Student: The target is the Single domain-containing protein from Drosophila willistoni.

Target sequence: MAEINYEIFADSDYPNQCVLRTPERGVNVVIDNGQSRRHPSKCSEIVCGRNGWALVYSCNPRSPPDGCEFTDYINFNASYPKCCKRALKCNDVKSNDS

Starting binder sequence: QLNPRMRMKPANEEEGYRQMREWRERFLRELEKRGPSPESEKFLEDFDYLLELLERRFRKMKNQ

Backbone model:
């Protein structure tokens, strides 16, 4: 499931919309009131409300099981939350590392 | 000025909705101590709009 934050993305040039900006592009994504969109560069979804207020859904910030670590995203380009799945690399066999 | 910060880590969207409602109730109690203002009423309207959107999302999931 998700971490949910309540954040503001207001921009006076885009009333009643949620605006995501980057330094490189300026306006990157504009979301209409009542709509949702995938974040352009994160496995996250933005649910846009009124006056630029939004709910920001992100992947569950969980730790890997003992003896394991998270590696690459399995399907990063999928829709949220399917993009949240990450591969595990586990130390289930002792190796002869130098 | 009202500058509430809300960050939640609910197990599912229904719990997220319930946590938002609980946060709203705490916020409303603080407003009663300070008295309502145009800014706080607008904030609640915008917050309630999102609360309704979240409710619609989890109800759609439960009906599938």
């Amino acid at each position: 499931m998700a971490e949910i934050n309540y954040e503001i993305f207001a921009d006076s040039d885009y009333p009643n919309q949620c605006v995501l900006r980057t330094p490189e592009r300026g306006v990157n994504v504009v979301i209409d009131n009542g709509q949702s969109r995938r974040h352009p560069s994160k496995c996250s979804e933005i649910v846009c409300g009124r006056n630029g207020w939004a709910l920001v859904y992100s992947c569950n910030p969980r730790s890997p099981p003992d003896g394991c670590e998270f590696t690459d995203y399995i399907n990063f380009n999928a829709s949220y939350p399917k993009c949240c799945k990450r591969a595990l690399k586990c130390n289930d066999v002792k190796s002869n590392d130098s | 000025q009202l500058n509430p910060r809300m960050r939640m880590k609910p197990a599912n969207e229904e719990e997220g909705y319930r946590q938002m409602r609980e946060w709203r109730e705490r916020f409303l109690r603080e407003l009663e101590k300070r008295g309502p203002s145009p800014e706080s009423e607008k904030f609640l309207e915008d917050f309630d709009y999102l609360l309704e959107l979240l409710e619609r999302r989890f109800r759609k999931m439960k009906n599938q």

Tutor: All structures and effects on binding here come from computational prediction, not from laboratory measurement.

Student: How does changing the binder's Ala11 to Gln and Tyr49 to Gln affect recognition of the target?

Tutor: Predicted recognition suffers, so the starting design stays. Tyr49, on the binder's second helix, hydrogen-bonds to target Asn33 and lies against Gly34, Gly49 and Arg50, while the binder's loop residue Ala11 only grazes target Met1. The mutant cannot be placed reliably. Losing the broad aromatic ring is the likelier cause, though the mutations are not separated.

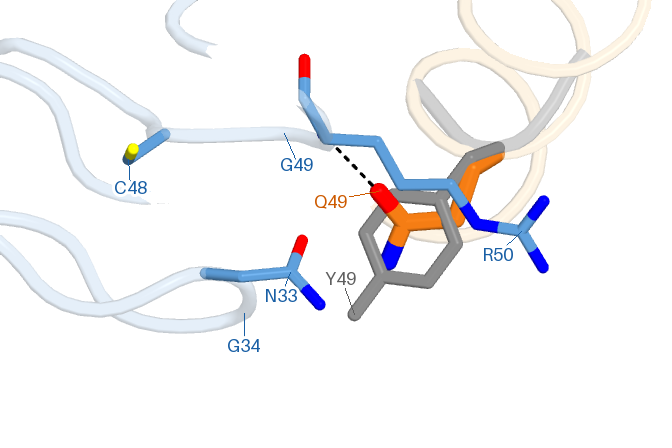
Tyr49 to Gln near target Asn33, Gly34, Gly49 and Arg50, with the old side chain gray, the new one orange and target residues blue. Throughout, dashed lines are the polar contacts of just the one model drawn; the text counts only contacts that most of the models share.

Student: What is your verdict on Tyr49 to Leu with Leu50 to Pro: a help, a hindrance or neither?

Tutor: A large predicted hindrance, with no dependable binding position. The binder's Leu50 normally nestles among target Tyr6, Val47, Gly49, Trp53, Ala54 and Leu55. Proline lacks a backbone NH and tends to kink helices, so it may disturb that patch just as the neighbouring ring is removed.

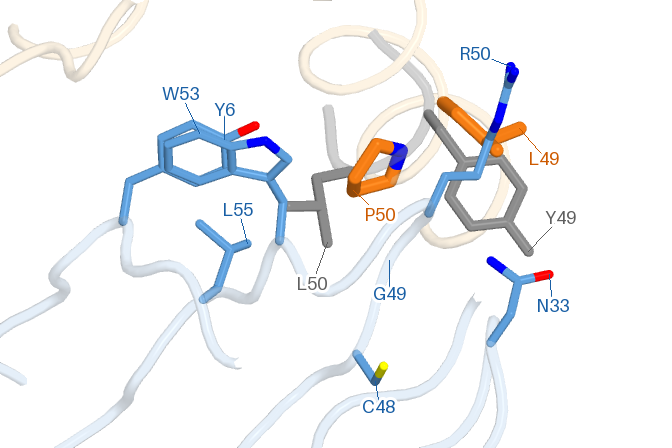
Tyr49 to Leu and Leu50 to Pro, overlaid on the earlier design's pose, near target Tyr6, Asn33, Trp53 and Leu55.

Student: With Asn12 to Tyr and Arg57 to His, is binding tightened or loosened?

Tutor: Greatly loosened, by the prediction, and no convincing complex forms. The binder's Asn12 sits in a loop without lasting target contact, but its Arg57, on the second helix, forms a salt bridge with target Glu45. Histidine is shorter and mostly neutral, so it probably cannot keep that pairing. The new tyrosine could also be responsible.

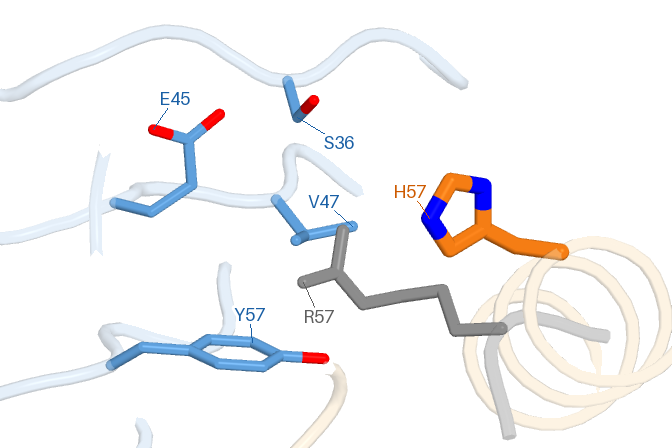
Arg57 to His beside target Ser36, Glu45, Val47 and Tyr57.

Student: Where does Glu45 to Arg with Asp46 to Gln land relative to the best design so far?

Tutor: About on par in the predictions, so it is not adopted. Both acids, on the binder's second helix, lose salt bridges to target Arg50. Gln46 still touches target Trp53 but drops the hydrogen bond to Asn51. Elsewhere, binder Leu50 loses some packing and binder Pro4 gains a backbone hydrogen bond to target Tyr6, so gains may offset losses.

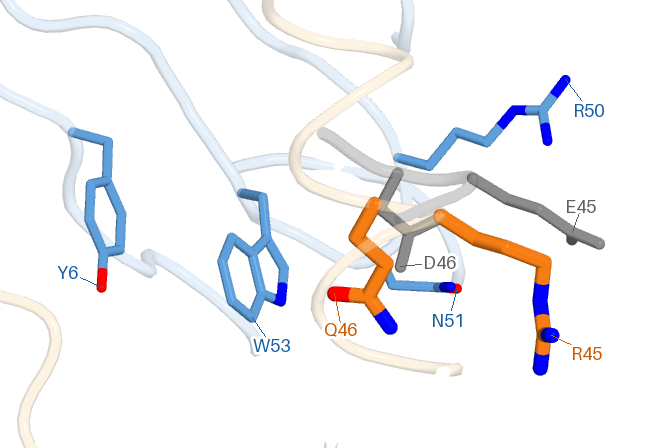
Glu45 to Arg and Asp46 to Gln near target Arg50, Asn51 and Trp53.

Student: What do Met8 to Ile and Leu54 to Val do to recognition?

Tutor: Predicted recognition improves, and this becomes the best design so far. On the binder's strand, Ile8 keeps methionine's backbone hydrogen bond and packing with target Ile4. On the second helix, Leu54 rests against target Leu55, whereas Val54 only skims Leu55 and Tyr57. These contacts do not explain the gain. Isoleucine's branching near the backbone favors strands and may steady this one, but either mutation could be responsible.

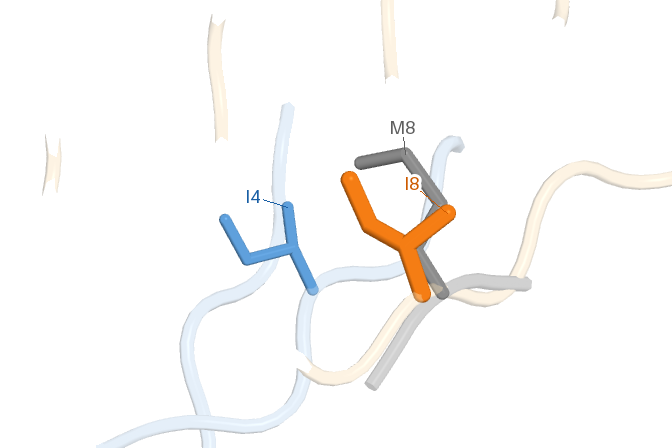
Met8 to Ile beside target Ile4.

Student: On that new background, do Ala11 to Gly and Glu55 to Lys help or hinder?

Tutor: They hinder, as modelled. Gly11 gives up alanine's faint touch on target Met1, and binder position 55, on the second helix, has no regular target contact either way. The binder's Lys42 also ends up near target Arg50. Repulsion between those positive charges, or a floppier loop, might account for the loss.

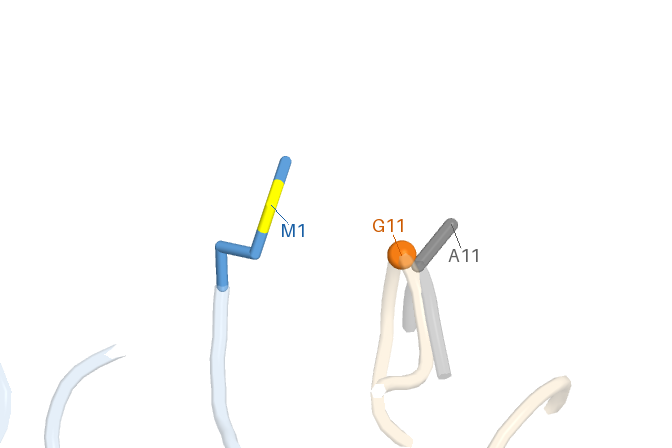
Ala11 to Gly beside target Met1.

Student: Do Lys9 to Tyr and Asp46 to Asn tighten or loosen binding?

Tutor: Seemingly neither, in the prediction, so the pair is not kept. In the binder's loop, Tyr9 retains lysine's contact with target Glu3 and also reaches Pro61. Asn46 still hydrogen-bonds to target Asn51 and touches Trp53, but a neutral amide cannot keep the salt bridge to Arg50. A gain and a loss may be cancelling.

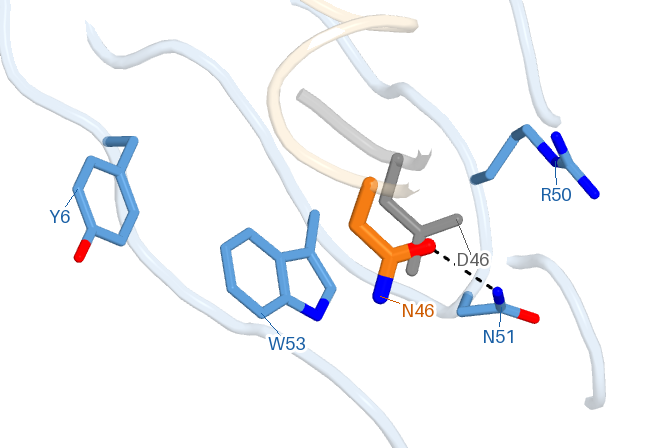
Asp46 to Asn near target Arg50, Asn51 and Trp53.

Student: Where does Pro10 to Val with Arg57 to Phe stand against the best design so far?

Tutor: Below it, by prediction. The binder's loop residue Pro10 leans on target Ile4, whereas Val10 makes a backbone hydrogen bond to target Ala2 instead. Binder Ile8 also stops packing against Ile4. Arg57 by now only brushes target Val47 and Tyr57, and Phe57 finds no steady partner. Uncovering the hydrophobic Ile4 is a plausible cost.

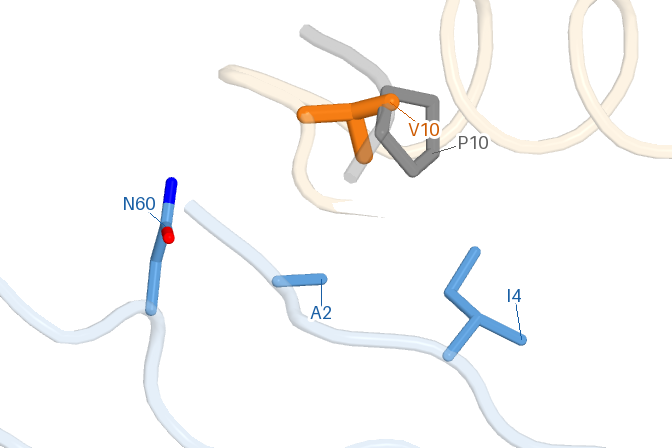
Pro10 to Val near target Ala2, Ile4 and Asn60.

Student: How is recognition affected by Pro4 to Arg and Lys9 to Tyr?

Tutor: It is predicted to improve, and both mutations join Ile8 and Val54 in the best design so far. Tyr9 again adds target Pro61 to the Glu3 contact, and aromatic rings generally sit well against proline. Arg4, in the loop before the binder's strand, lightly touches target Tyr6 and Trp53, where Pro4 has no lasting contact. Either or both may contribute.

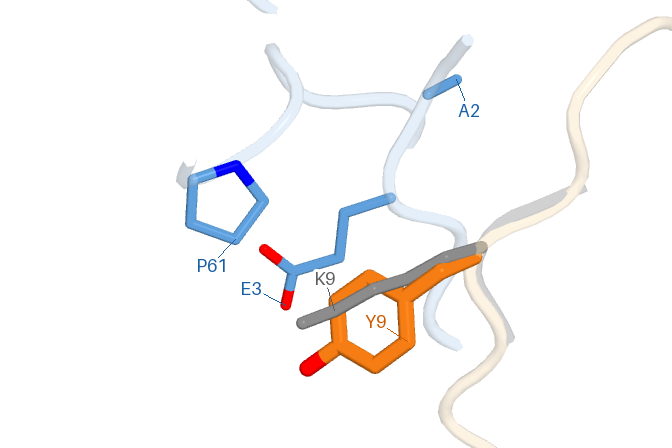
Lys9 to Tyr near target Ala2, Glu3 and Pro61.

Student: What is the verdict on Glu25 to Ala with Asp46 to Asn?

Tutor: A predicted hindrance. Binder position 25, on the first helix, does not engage the target with either side chain. Asn46 again forfeits the salt bridge to target Arg50, and the binder's strand loses hydrogen bonds to target Asn5 and Tyr6. The missing charge may matter, although Ala25 could act through the binder's own fold.

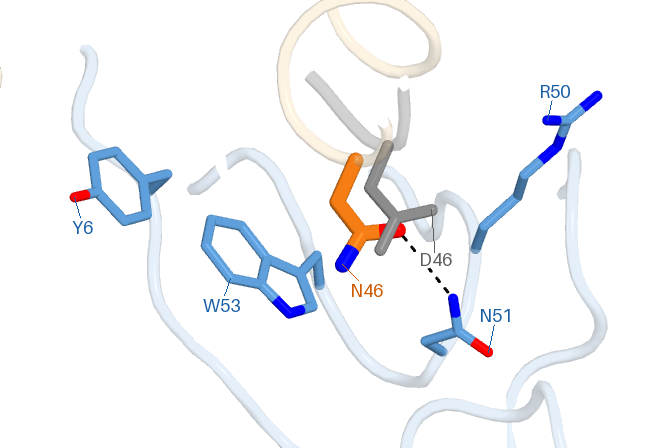
Asp46 to Asn with target Tyr6, Arg50, Asn51 and Trp53.

Student: Is binding tighter or looser with Arg7 to Val and Met20 to Phe?

Tutor: Much looser, as computed. Arg7, on the binder's strand, forms a salt bridge with target Glu3 and a hydrogen bond to Asn5; valine touches both but can make neither bond. On the first helix, Phe20 keeps methionine's contact with target Leu55 and adds Ile4, yet binder Phe43 comes away from target Trp53. Both the lost polar bonds and the added bulk are suspects.

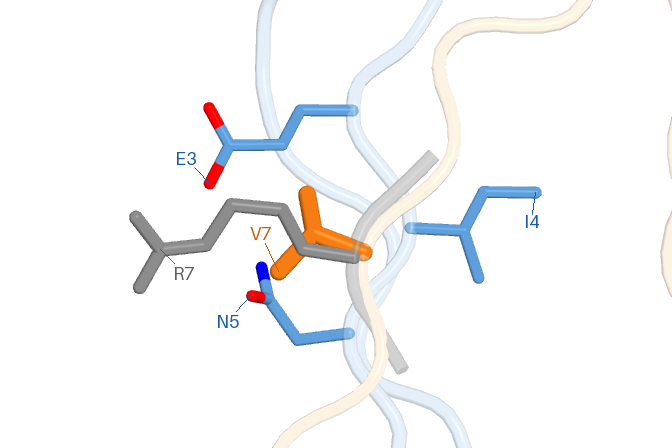
Arg7 to Val beside target Glu3, Ile4 and Asn5.

Student: Where does the mutant with Asp46 to Asn and Arg59 to Glu land?

Tutor: Below the best design so far, in the predictions. Binder position 59, late in the second helix, has no stable target contact before or after. Asn46 holds on to target Asn51 and Trp53 but not Arg50, and the strand's hydrogen bonds to target Asn5 and Tyr6 go again. That repetition suggests aspartate is preferable, without isolating it.

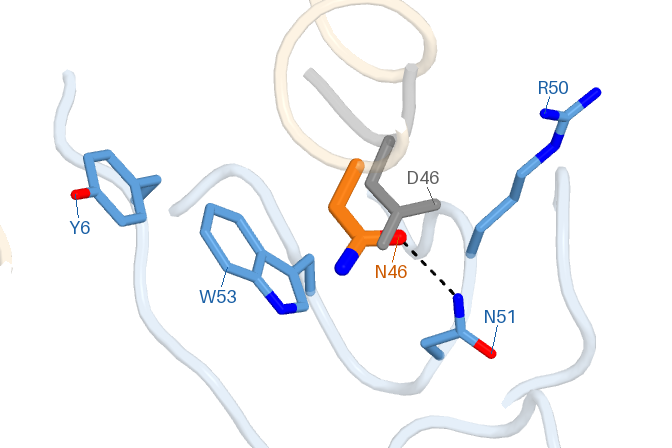
Asp46 to Asn beside target Arg50, Asn51 and Trp53.

Student: What happens to recognition with Tyr9 to Glu and Tyr49 to Glu?

Tutor: It is predicted to suffer badly. Glu9 keeps tyrosine's neighbours but puts a negative charge beside target Glu3. Glu49 still hydrogen-bonds to target Asn33 and gains a salt bridge to Arg50, yet no longer covers target Gly34 and Gly49. Glycines leave backbone exposed for a flat ring to lie on, and the new charge pair apparently cannot make up for the combined changes.

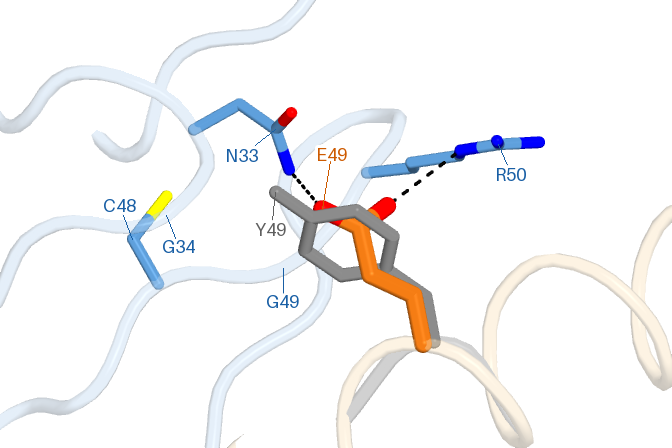
Tyr49 to Glu near target Asn33, Gly34, Gly49 and Arg50.

Student: Are Arg7 to Ile and Phe43 to Met a help, a hindrance or neither?

Tutor: A hindrance, by prediction. Like valine, Ile7 touches target Glu3 and Asn5 without arginine's polar bonds. Phe43, on the binder's second helix, sits against the rings of target Tyr6 and Trp53, while Met43 scarcely reaches Tyr6. Both positions lose well-matched chemistry, so either could explain the result.

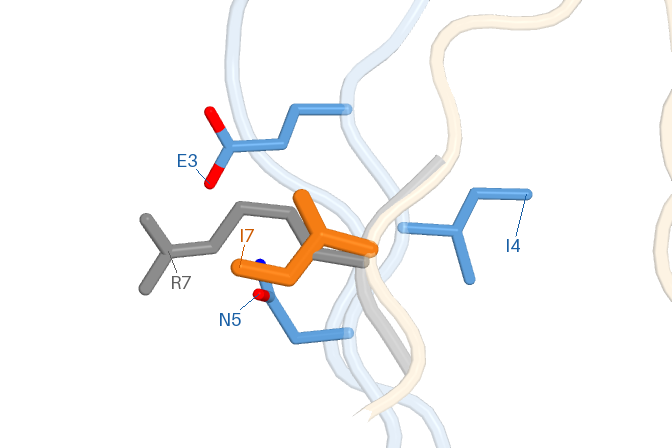
Arg7 to Ile beside target Glu3, Ile4 and Asn5.

Student: With Asp46 to Arg and Met61 to Glu, does binding tighten or loosen?

Tutor: It is expected to loosen. Arg46 still rests against target Asn51 and Trp53, but loses the hydrogen bond to Asn51 and the salt bridge to Arg50, whose charge it now shares. The binder's strand also sheds hydrogen bonds. Its position 61, near the chain's end, has no steady target contact either way, which points tentatively to the charge reversal.

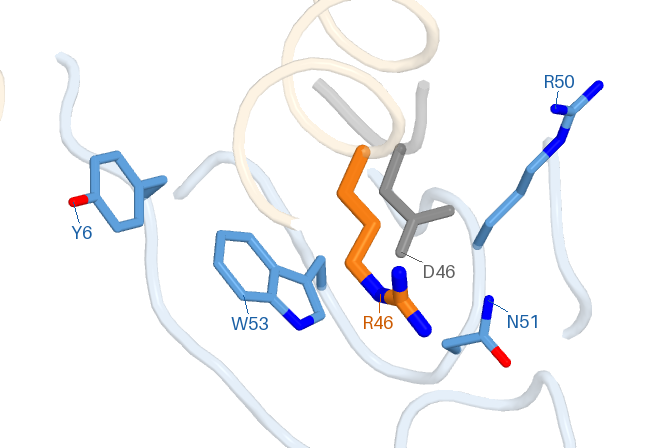
Asp46 to Arg near target Arg50, Asn51 and Trp53.

Student: How does Pro10 to Leu with Tyr49 to Leu compare with the best design so far?

Tutor: It is predicted to fall far below, with no trustworthy placement on the target. Binder Pro10 at this stage both contacts target Ile4 and makes a backbone hydrogen bond to Ala2, and leucine may reshape that loop. Leu49 lacks the flat ring and the hydroxyl that tyrosine offers around target Asn33.

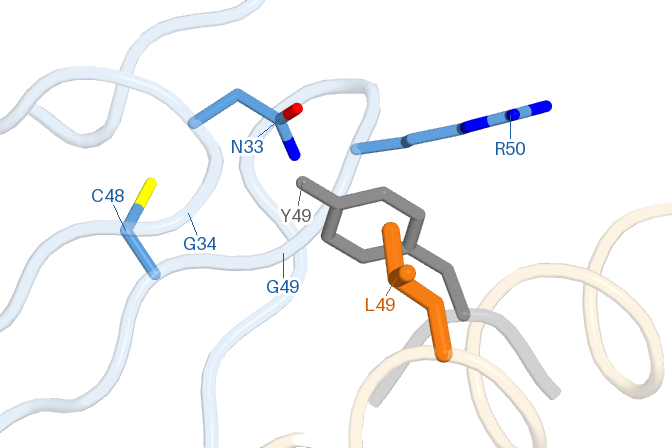
Tyr49 to Leu near target Asn33, Gly34, Gly49 and Arg50.

Student: How well is the target recognised after Tyr49 to Phe and Leu50 to Lys?

Tutor: Far less well, in the model, and the binder's position becomes uncertain. Phe49 keeps the ring but lacks the hydroxyl for bonding to target Asn33. Lys50 would push a charge among target Tyr6, Val47 and Leu55, where leucine sits. Burying that charge seems the larger problem, so this says little about phenylalanine alone.

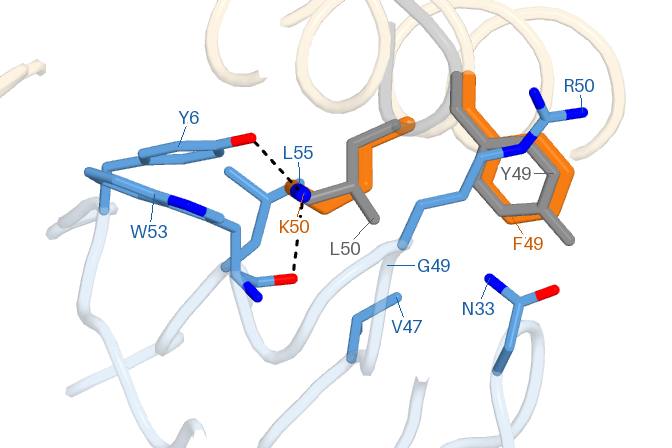
Tyr49 to Phe and Leu50 to Lys near target Tyr6, Asn33, Val47 and Leu55.

Student: Do Pro10 to Trp and Ala11 to Met help or hinder?

Tutor: They are predicted to hinder greatly. Trp10 preserves proline's contacts with target Ala2 and Ile4 and even reaches Tyr57. However, Met11 loses the backbone hydrogen bond that Ala11 now makes to target Met1, and the binder's strand loses its bonds to target Asn5 and Tyr6. Bulk in this loop may pull the neighbouring strand out of alignment.

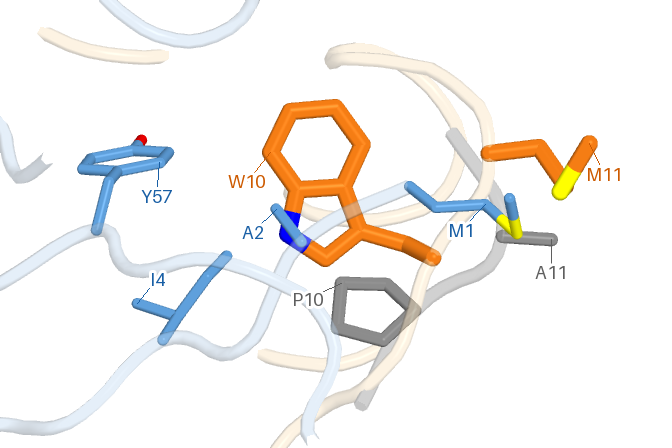
Pro10 to Trp and Ala11 to Met near target Met1, Ala2, Ile4 and Tyr57.

Student: Is binding tightened or loosened by Glu13 to Met and Phe43 to His?

Tutor: Loosened, according to the prediction. Met13, on the binder's first helix, loses glutamate's glancing contact with target Tyr57. His43 touches target Tyr6 and Trp53 just as phenylalanine does, so the contacts explain little. A smaller, more polar ring may suit that aromatic patch less well.

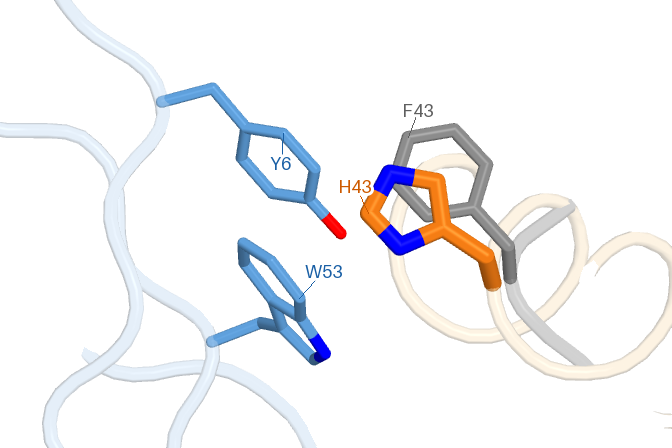
Phe43 to His beside target Tyr6 and Trp53.

Student: Which design comes out best overall?

Tutor: The one carrying Pro4 to Arg, Met8 to Ile, Lys9 to Tyr and Leu54 to Val. It is predicted to be far better than the start, with a confidently modelled interface.

Final sequence: QLNRRMRIYPANEEEGYRQMREWRERFLRELEKRGPSPESEKFLEDFDYLLELVERRFRKMKNQ

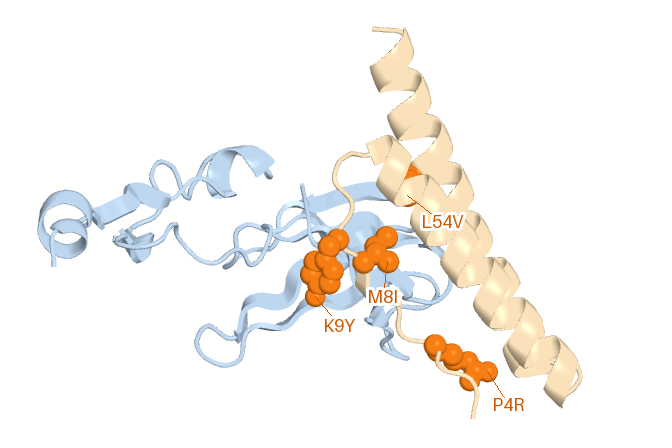
The whole final complex, with the target pale blue, the binder pale orange and side chains that differ from the start as orange spheres.

Student: So what does this target want from a binder?

Tutor: The predictions favor a strand and loop, binder positions 6 to 11, that pair backbone to backbone with the target's opening residues. They favor Arg7 for target Glu3 and Asn5, compact hydrophobic Ile8 and Pro10 over target Ile4, aromatic Tyr9 toward target Pro61, and a small Ala11. The binder's Arg4 and Val54 belong to improved pairs but make only light contact.

On the binder's second helix, they favor Phe43 and Phe47 against target Tyr6, Tyr49 across the target's glycines and Asn33, hydrophobic Leu50 by target Val47 and Leu55, and, less strictly, acidic Asp46 facing target Arg50. They disfavor replacing Tyr49, putting proline or a charge at binder position 50, placing an acid beside target Glu3, and crowding binder positions 10 and 11. Since the mutations all come in pairs, each single-position preference remains an inference.